# Mutations in a minibinder against an Actinophytocola anti-sigma factor antagonist

The binder covered a surface of the Actinophytocola anti-sigma factor antagonist made of helices and neighbouring loops, where exposed hydrophobic side chains lay among small polar residues and scattered charges. Two helices of the 92-residue minibinder faced this surface. All structures and binding effects described here were computed, not measured.

Target sequence: MSSGELLTVRKDLRDEALVVHVAGEVDLATTLSLGEELAGVEHTVSPPARIVVDTTDVTFLASAGLSLLMDLHQRCAGAGVELRVVAGNRVVRRTLDLSGLTPILNVVDDMDAALAPA

Starting binder sequence: NKLTEEEKRKLFKKAVEEADEFQKELRELIKENPDLSEEEKEEYLEILQAFFAVFFAVLFKAVGLVDEEEIEKILEEVMKQIYKDVKELLNQ

Backbone model:
């Protein structure tokens, strides 16, 4: 991609969670940047605070993005930190369902569910 | 014949990279086709994404069950067939 950003990431630290808002296309080219943004986030909160990845504005989710979410899940589990993934649009939700990751990841429909108590 | 955990990760990552590069090529073919309406482009891109999501699921389960050569062969055959099918759909 020779112009403009195709992926944006915004982090919002709250009392109950670090919320990572992801927008745009998650593919092989943008996964490095997203991986850098997600590096170490499991150490930025203490339970019961959690990590929330908000994919509501993600327009495309390639296999590299699925792999990245699996890696994040494993890191969070190893740190004893809960991860929730907001799949607020049909494209992401369908991709997660078909890839078999929905029962592995804690997928929720919206931010209210993501921030709700366990 | 058993792969180490590191060899499994390497094979899986390589397959993911190849699949994503190939999906990018197919997406460009669909997006640049002047004979498709915007609705048709959106539909075909969604179908393509579903194909690769299912491929990810199959690969994730299979990587520990087959030899590295066999995985690469399966990947090549699946990608050739997808490419052929997409070209036929688009080129008439």
């Amino acid at each position: 991609m020779s112009s403009g950003e195709l992926l944006t990431v915004r982090k919002d630290l709250r009392d109950e969670a670090l919320v990572v808002h992801v927008a745009g296309e998650v593919d092989l080219a943008t996964t490095l940047s997203l991986g850098e943004e997600l590096a170490g986030v499991e150490h930025t909160v203490s339970p019961p605070a959690r990590i929330v990845v908000d994919t509501t504005d993600v327009t495309f989710l390639a296999s590299a993005g699925l792999s990245l979410l699996m890696d994040l899940h494993q890191r969070c589990a190893g740190a004893g930190v809960e991860l929730r993934v907001v799949a607020g649009n049909r494209v992401v939700r369908r991709t997660l369902d078909l890839s078999g990751l929905t029962p592995i990841l804690n997928v929720v429909d919206d931010m209210d569910a993501a921030l709700a108590p366990a | 014949n058993k792969l180490t955990e590191e060899e499994k990760r390497k094979l899986f990552k390589k397959a993911v990279e190849e699949a994503d590069e190939f999906q990018k090529e197919l997406r460009e073919l669909i997006k640049e086709n002047p004979d498709l309406s915007e609705e048709e482009k959106e539909e075909y891109l969604e179908i393509l994404q579903a194909f690769f999501a299912v491929f990810f699921a199959v690969l994730f389960k299979a990587v520990g069950l087959v030899d590295e050569e066999e995985i690469e062969k399966i990947l090549e055959e699946v990608m050739k067939q997808i490419y052929k099918d997409v070209k036929e759909l688009l080129n008439q």

Each mutant was compared with its parent, the best design up to that point. Mutated positions always belong to the binder.

## Phe12 to Val and Phe52 to His

Phe12, in the first helix, grazed target Ser67, and Phe52, in the second, grazed target Ser63. The mutant scored far below the parent, with no reliable bound arrangement. Such light contacts did not explain the loss, although either ring may have supported the binder's own fold.

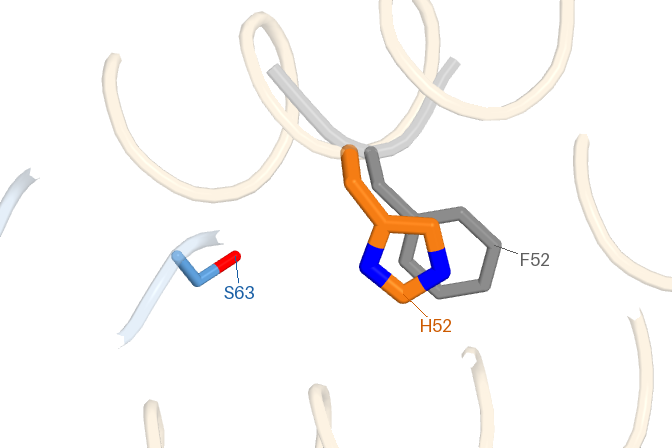
Phe52 to His beside target Ser63, with the old side chain gray, the new one orange and target residues blue, as in all close-ups. Dashes in these pictures mark polar contacts in a single prediction; some don't hold up in repeat predictions, and the text doesn't count them.

## Arg27 to Glu and Phe56 to Gln

Arg27, in the first helix, formed a salt bridge with target Glu25 and rested against target Phe60. Phe56, in the second, lay across target Ser63, Leu66, Ser67, Met70 and Leu101. This was a poorer predicted binder. Glu27 made no lasting contact, Gln56 kept only target Leu66, and the binder shifted. Charge reversal and lost hydrophobic packing could both have contributed.

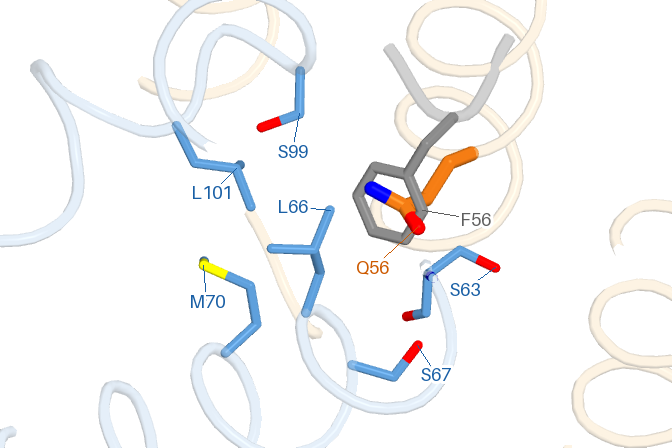
Phe56 to Gln, with target Ser63, Leu66, Ser67, Met70 and Leu101.

## Arg27 to Tyr and Ala53 to Val

Arg27 paired with target Glu25, while Ala53, in the second helix, sat against target Thr95 and Leu98. The mutant fell far below the parent and could not be placed with confidence. Tyrosine removed the positive charge, and branched valine may have crowded a space suited to a methyl group.

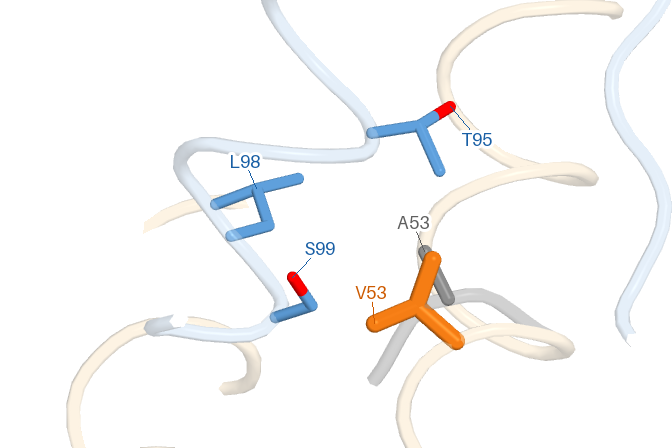
Ala53 to Val, with target Thr95, Leu98 and Ser99.

## Phe12 to Met and Asp20 to Glu

Phe12 brushed target Ser67. Asp20, in the first helix, touched target Ala62 and hydrogen-bonded to the backbone of target Ser63 and Ala64. Predicted binding was much poorer, and no dependable complex emerged. Glutamate kept the charge, but its extra methylene may have spoiled the backbone bonds; the Phe12 mutation could also have mattered.

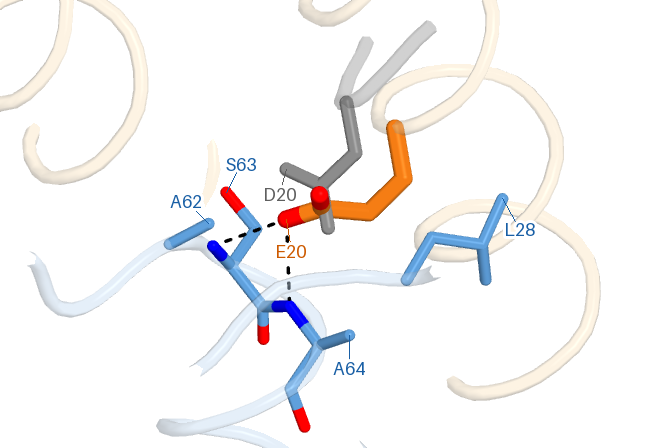
Asp20 to Glu, with target Leu28, Ala62, Ser63 and Ala64.

## Asp20 to Trp and Arg27 to Met

Asp20 bonded to the target backbone at Ser63 and Ala64, and Arg27 bridged to target Glu25. The mutant scored far below the parent, its position on the target uncertain. Neither replacement could reproduce those polar interactions, and tryptophan was probably too bulky so near the backbone.

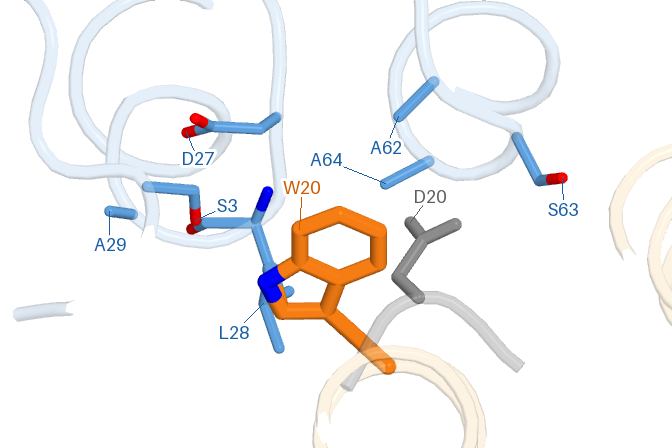
Asp20 to Trp, with target Asp27, Leu28, Ala62, Ser63 and Ala64.

## Val16 to Ile and Asp67 to Asn

Val16, in the first helix, touched target Ser63 and Ala64, whereas Asp67 lay in a loop without persistent target contact. The mutant scored above the parent, and both mutations were carried forward. Ile16 touched only target Ser63, and Asn67 stayed clear of the target, so the contacts left the gain unexplained.

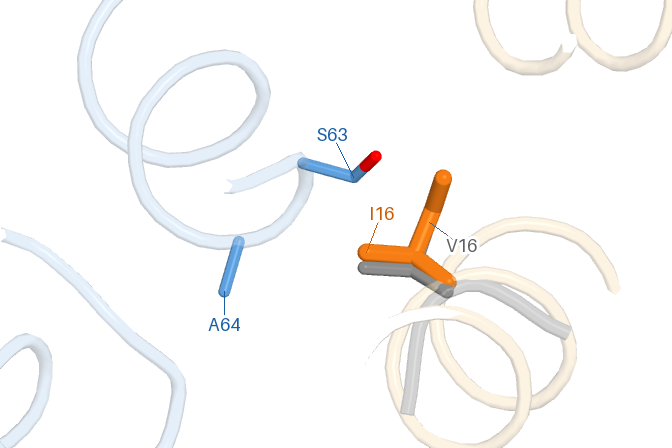
Val16 to Ile, with target Ser63 and Ala64.

## Arg27 to Lys and Phe60 to Arg

Arg27 met target Glu25 and Phe60, while the binder's own Phe60, in the second helix, rested on target Met70. This better predicted binder became the new parent. Lys27 kept the old contacts and added a salt bridge to target Asp27, Arg60 still lay against target Met70, and Asp20 gained a hydrogen bond to target Ser63. Engaging both acidic residues plausibly helped, although the mutations were not tested separately.

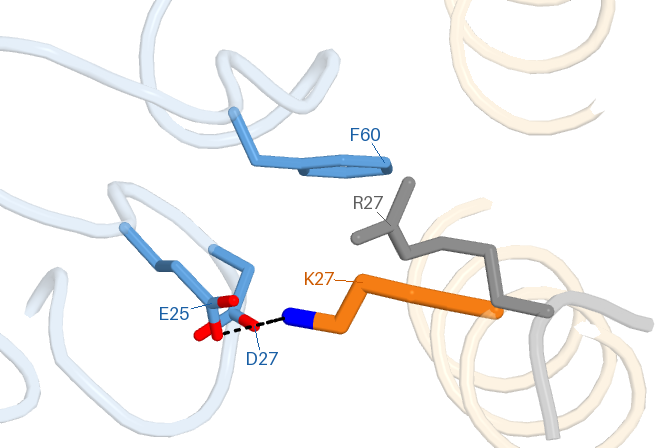
Arg27 to Lys, with target Glu25, Asp27 and Phe60.

## Phe52 to Leu and Ala53 to Asn

Phe52 skimmed target Ser63, and Ala53 now nestled against target Thr95, Leu98 and Ser99. The score dropped far below the parent's, with no trustworthy placement. Asparagine, like valine, may have been too large at position 53, but losing the neighbouring ring was another possible cause.

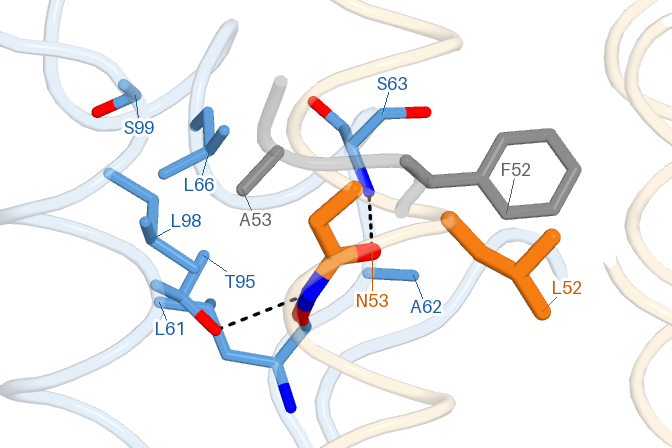
Ala53 to Asn and Phe52 to Leu, with target Ser63, Leu66, Thr95, Leu98 and Ser99.

## Glu46 to Ile and Ala53 to Ile

Glu46, in the second helix, formed a salt bridge with target Arg90 and touched target Val91; Ala53 faced target Thr95, Leu98 and Ser99. The result was a much poorer predicted binder that found no convincing fit. Besides removing a charge pair, it again enlarged position 53, where size seemed more limiting than polarity.

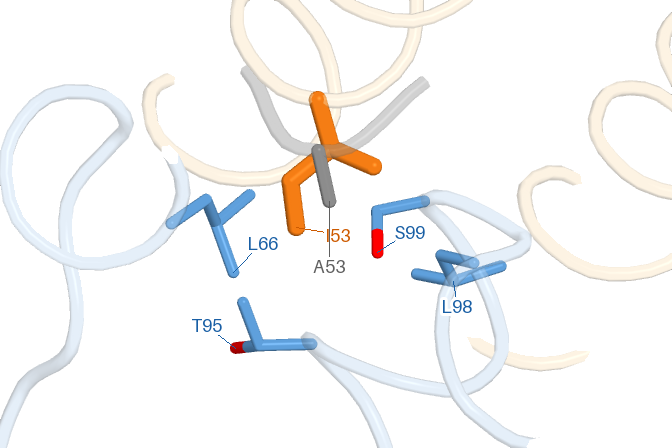
Ala53 to Ile, with target Leu66, Thr95, Leu98 and Ser99.

## Lys24 to Met and Gln49 to Trp

Lys24, in the first helix, only just reached target Ala29. Gln49, in the second, lay against target Phe60 and hydrogen-bonded to the backbone of target Leu61. The mutant scored far below the parent. Met24 settled against target Asp27 and Leu28, and Trp49 against target Phe60 and Val91, but the backbone bond vanished, as did bonds from Asp20 and Gln23 to target Ser63. The added packing apparently did not compensate.

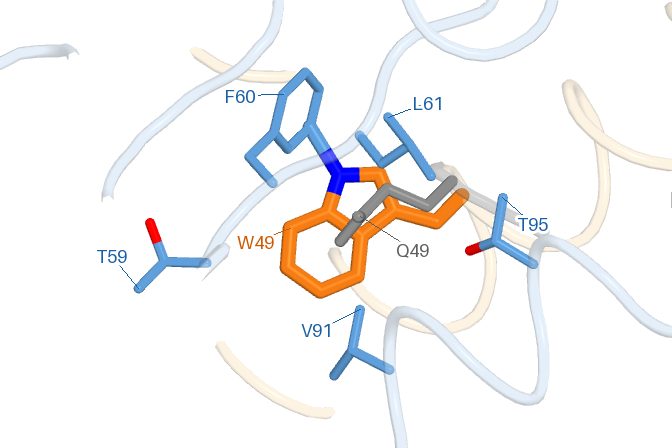
Gln49 to Trp, with target Thr59, Phe60, Leu61, Val91 and Thr95.

## Leu48 to Tyr and Ala53 to Asn

Leu48, in the second helix, touched target Phe60, and Ala53 sat against target Thr95, Leu98 and Ser99. Predicted binding was again far poorer, without a credible complex. Every enlargement of Ala53 had ended this way, suggesting crowding, though each came with another mutation.

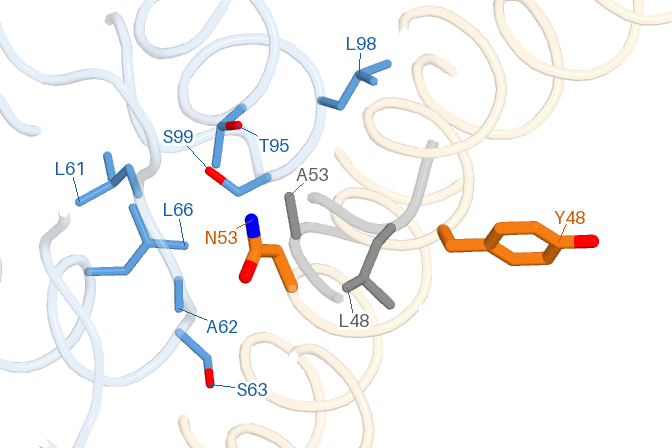
Ala53 to Asn and Leu48 to Tyr, with target Leu61, Ala62, Thr95, Leu98 and Ser99.

## Gln23 to Tyr and Arg60 to Ala

Gln23, in the first helix, touched target Phe60 and Ala62 and bonded to the backbone of target Ser63. Arg60 lay on target Met70. The mutant landed far below the parent and could not be reliably positioned. A rigid ring may not have fitted where the amide had, and alanine probably could not reach the methionine.

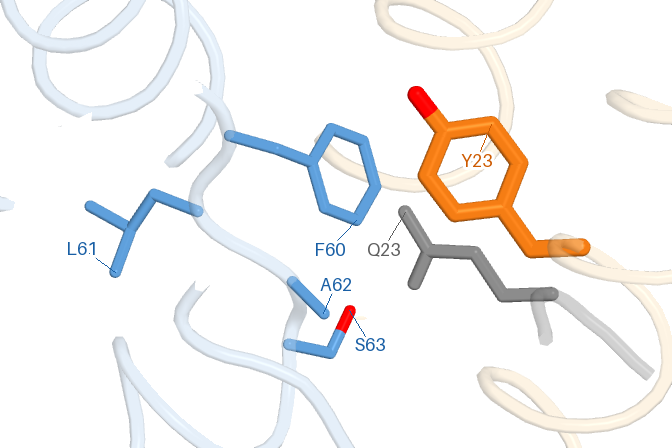
Gln23 to Tyr, with target Phe60, Leu61, Ala62 and Ser63.

## Glu21 to Asp and Glu46 to Ala

Glu21, in the first helix, leaned on target Leu28, and Glu46 engaged target Arg90 and Val91. These mutations gave a poorer predicted binder. Asp21 scarcely reached target Leu28, while Ala46 lost the salt bridge and merely grazed target Arg94. Both glutamates seemed to offer useful reach.

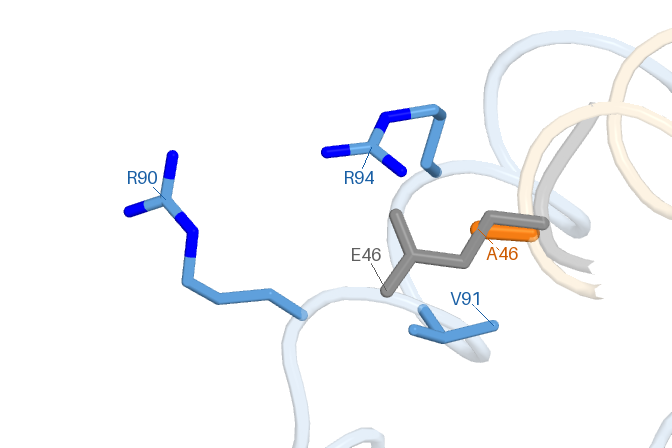
Glu46 to Ala, with target Arg90, Val91 and Arg94.

## Phe12 to Trp and Lys31 to Glu

In this parent, Phe12 rested on target Met70 and Lys31, in the first helix, paired with target Glu25. The mutant scored below the parent. Trp12 kept that packing and hydrogen-bonded to target Ser67, but Glu31 brought a like charge near target Glu25, and Lys13 lost its salt bridge to target Asp71. The electrostatic losses may have outweighed the new bond.

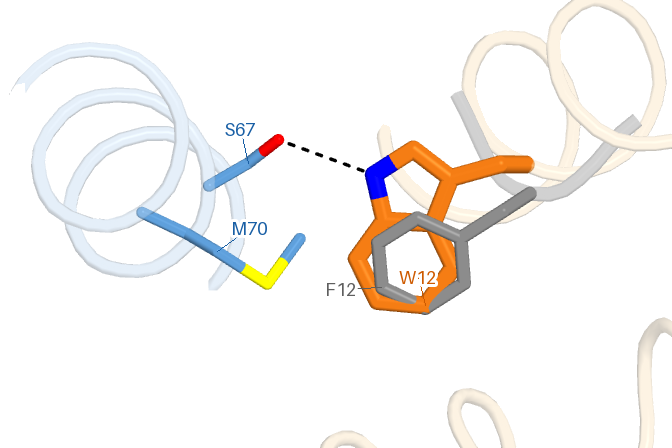
Phe12 to Trp, with target Ser67 and Met70.

## Lys13 to Met and Ala50 to Asn

Lys13, in the first helix, bridged to target Asp71; Ala50, in the second, lightly touched target Arg94 and Leu98. Predicted binding was poorer. Met13 lay against target Ser67 and Asn50 against target Leu98, while Gln23 lost its bond to the target backbone. The new packing was probably a poor exchange for the polar contacts.

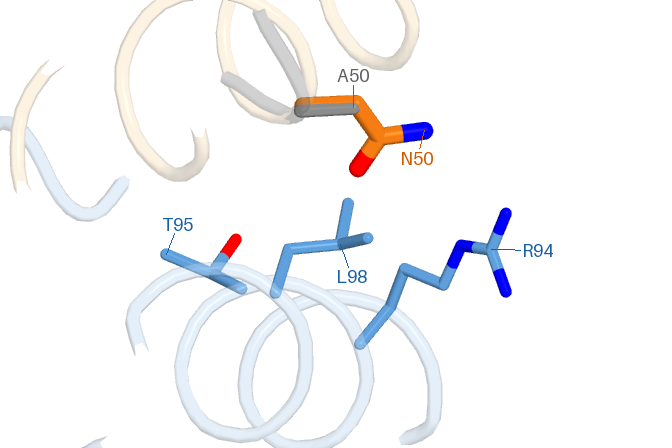
Ala50 to Asn, with target Arg94, Thr95 and Leu98.

## Val54 to Trp and Arg60 to Ala

Val54, in the second helix, touched target Leu98, and Arg60 touched target Met70. The mutant came in below the parent. Trp54 hardly met target Leu98 and Ala60 lost contact, although binder Leu65 reached target Met70 and binder Ile74 and Val78 reached target Leu98. Because a complex was still modelled with Ala60, Tyr23 seemed the likelier cause of the earlier, larger loss.

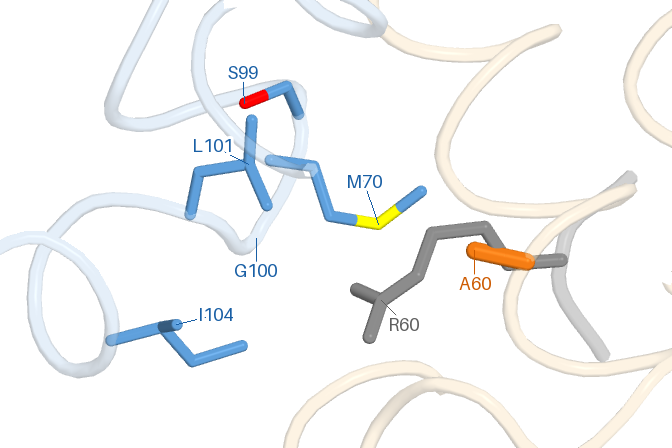
Arg60 to Ala, with target Met70, Ser99, Gly100, Leu101 and Ile104.

## Lys31 to His and Phe56 to Met

Lys31 paired with target Glu25, and Phe56 spanned target Ser63, Leu66, Ser67, Met70 and Leu101. This was a much poorer predicted binder. His31 touched target Ser2 and Ser3 instead, and Met56 lost target Met70 and Leu101. Like glutamine, methionine covered less of the patch than the ring had, which probably compounded the missing salt bridge.

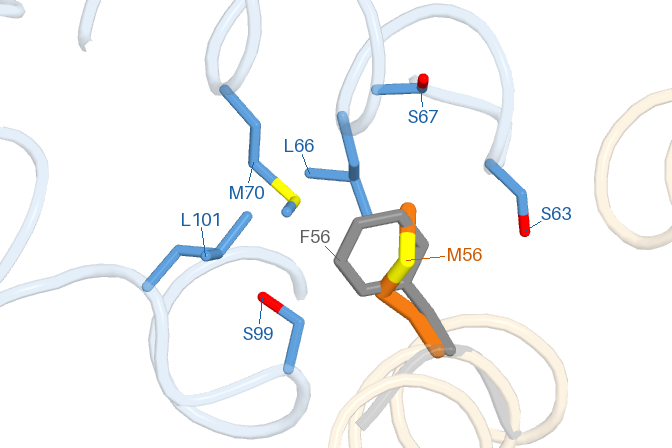
Phe56 to Met, with target Ser63, Leu66, Ser67, Met70 and Leu101.

## Asp20 to Ser and Lys24 to Met

Asp20 touched target Leu28 and hydrogen-bonded to target Ser63 and Ala64, while Lys24 grazed target Ala29. The mutant scored above the parent, and both mutations were kept. Ser20 retained bonds to target Ser63 and the Ala64 backbone, and Met24 lay against target Asp27 and Leu28. Lys13 gained a hydrogen bond to target Ser67, and Gln23 one to target Ser63. Serine may have fitted where glutamate and tryptophan had not, while methionine added nonpolar packing. Met24 had made the same contacts alongside Trp49, pointing to the tryptophan as that mutant's problem.

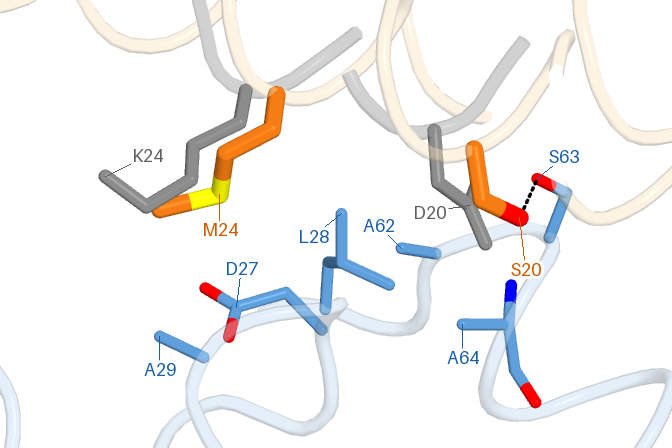
Asp20 to Ser and Lys24 to Met, with target Asp27, Leu28, Ala29, Ser63 and Ala64.

## What the predictions favored

The best design combined Val16 to Ile, Asp20 to Ser, Lys24 to Met, Arg27 to Lys, Phe60 to Arg and Asp67 to Asn. It scored far above the starting binder, with a confidently modelled interface.

Final binder sequence: NKLTEEEKRKLFKKAIEEASEFQMELKELIKENPDLSEEEKEEYLEILQAFFAVFFAVLRKAVGLVNEEEIEKILEEVMKQIYKDVKELLNQ

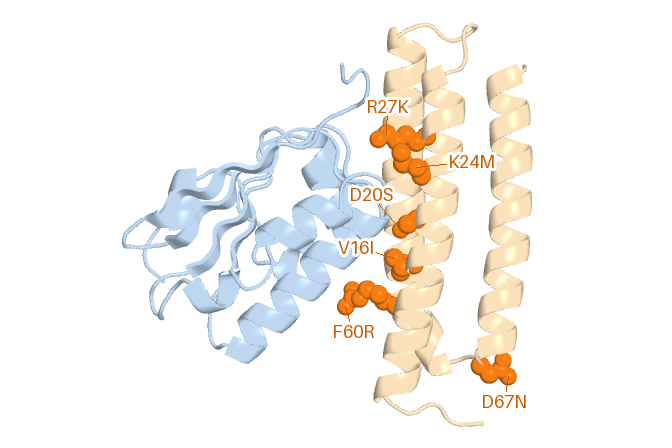
The final complex, with the target pale blue, the binder pale orange and side chains that differ from the start as orange spheres.

Because mutations came in pairs, preferences at single positions remained inferences. At the hydrophobic centre, the predictions favored aromatic Phe56 over target Leu66, Met70 and Leu101, with Phe12 also on target Met70. Small Ala53, Val54 and Ala57 lined the target helix bearing Leu98 and Ser99, and Met24 and Glu21 covered target Leu28.

Along target Leu61 to Ala64, they favored a short hydrogen-bonding side chain at binder position 20 and glutamines at 23 and 49. Complementary charges completed the interface: Lys27 and Lys31 at the acidic target loop containing Glu25 and Asp27, Lys13 at target Asp71, and Glu46 at target Arg90.

The predictions disfavored enlarging binder position 53, placing bulky rings at 20, 23 or 49, removing the rings at 12, 52 or 56, putting acids near target Glu25, and trading salt bridges or backbone hydrogen bonds for extra packing.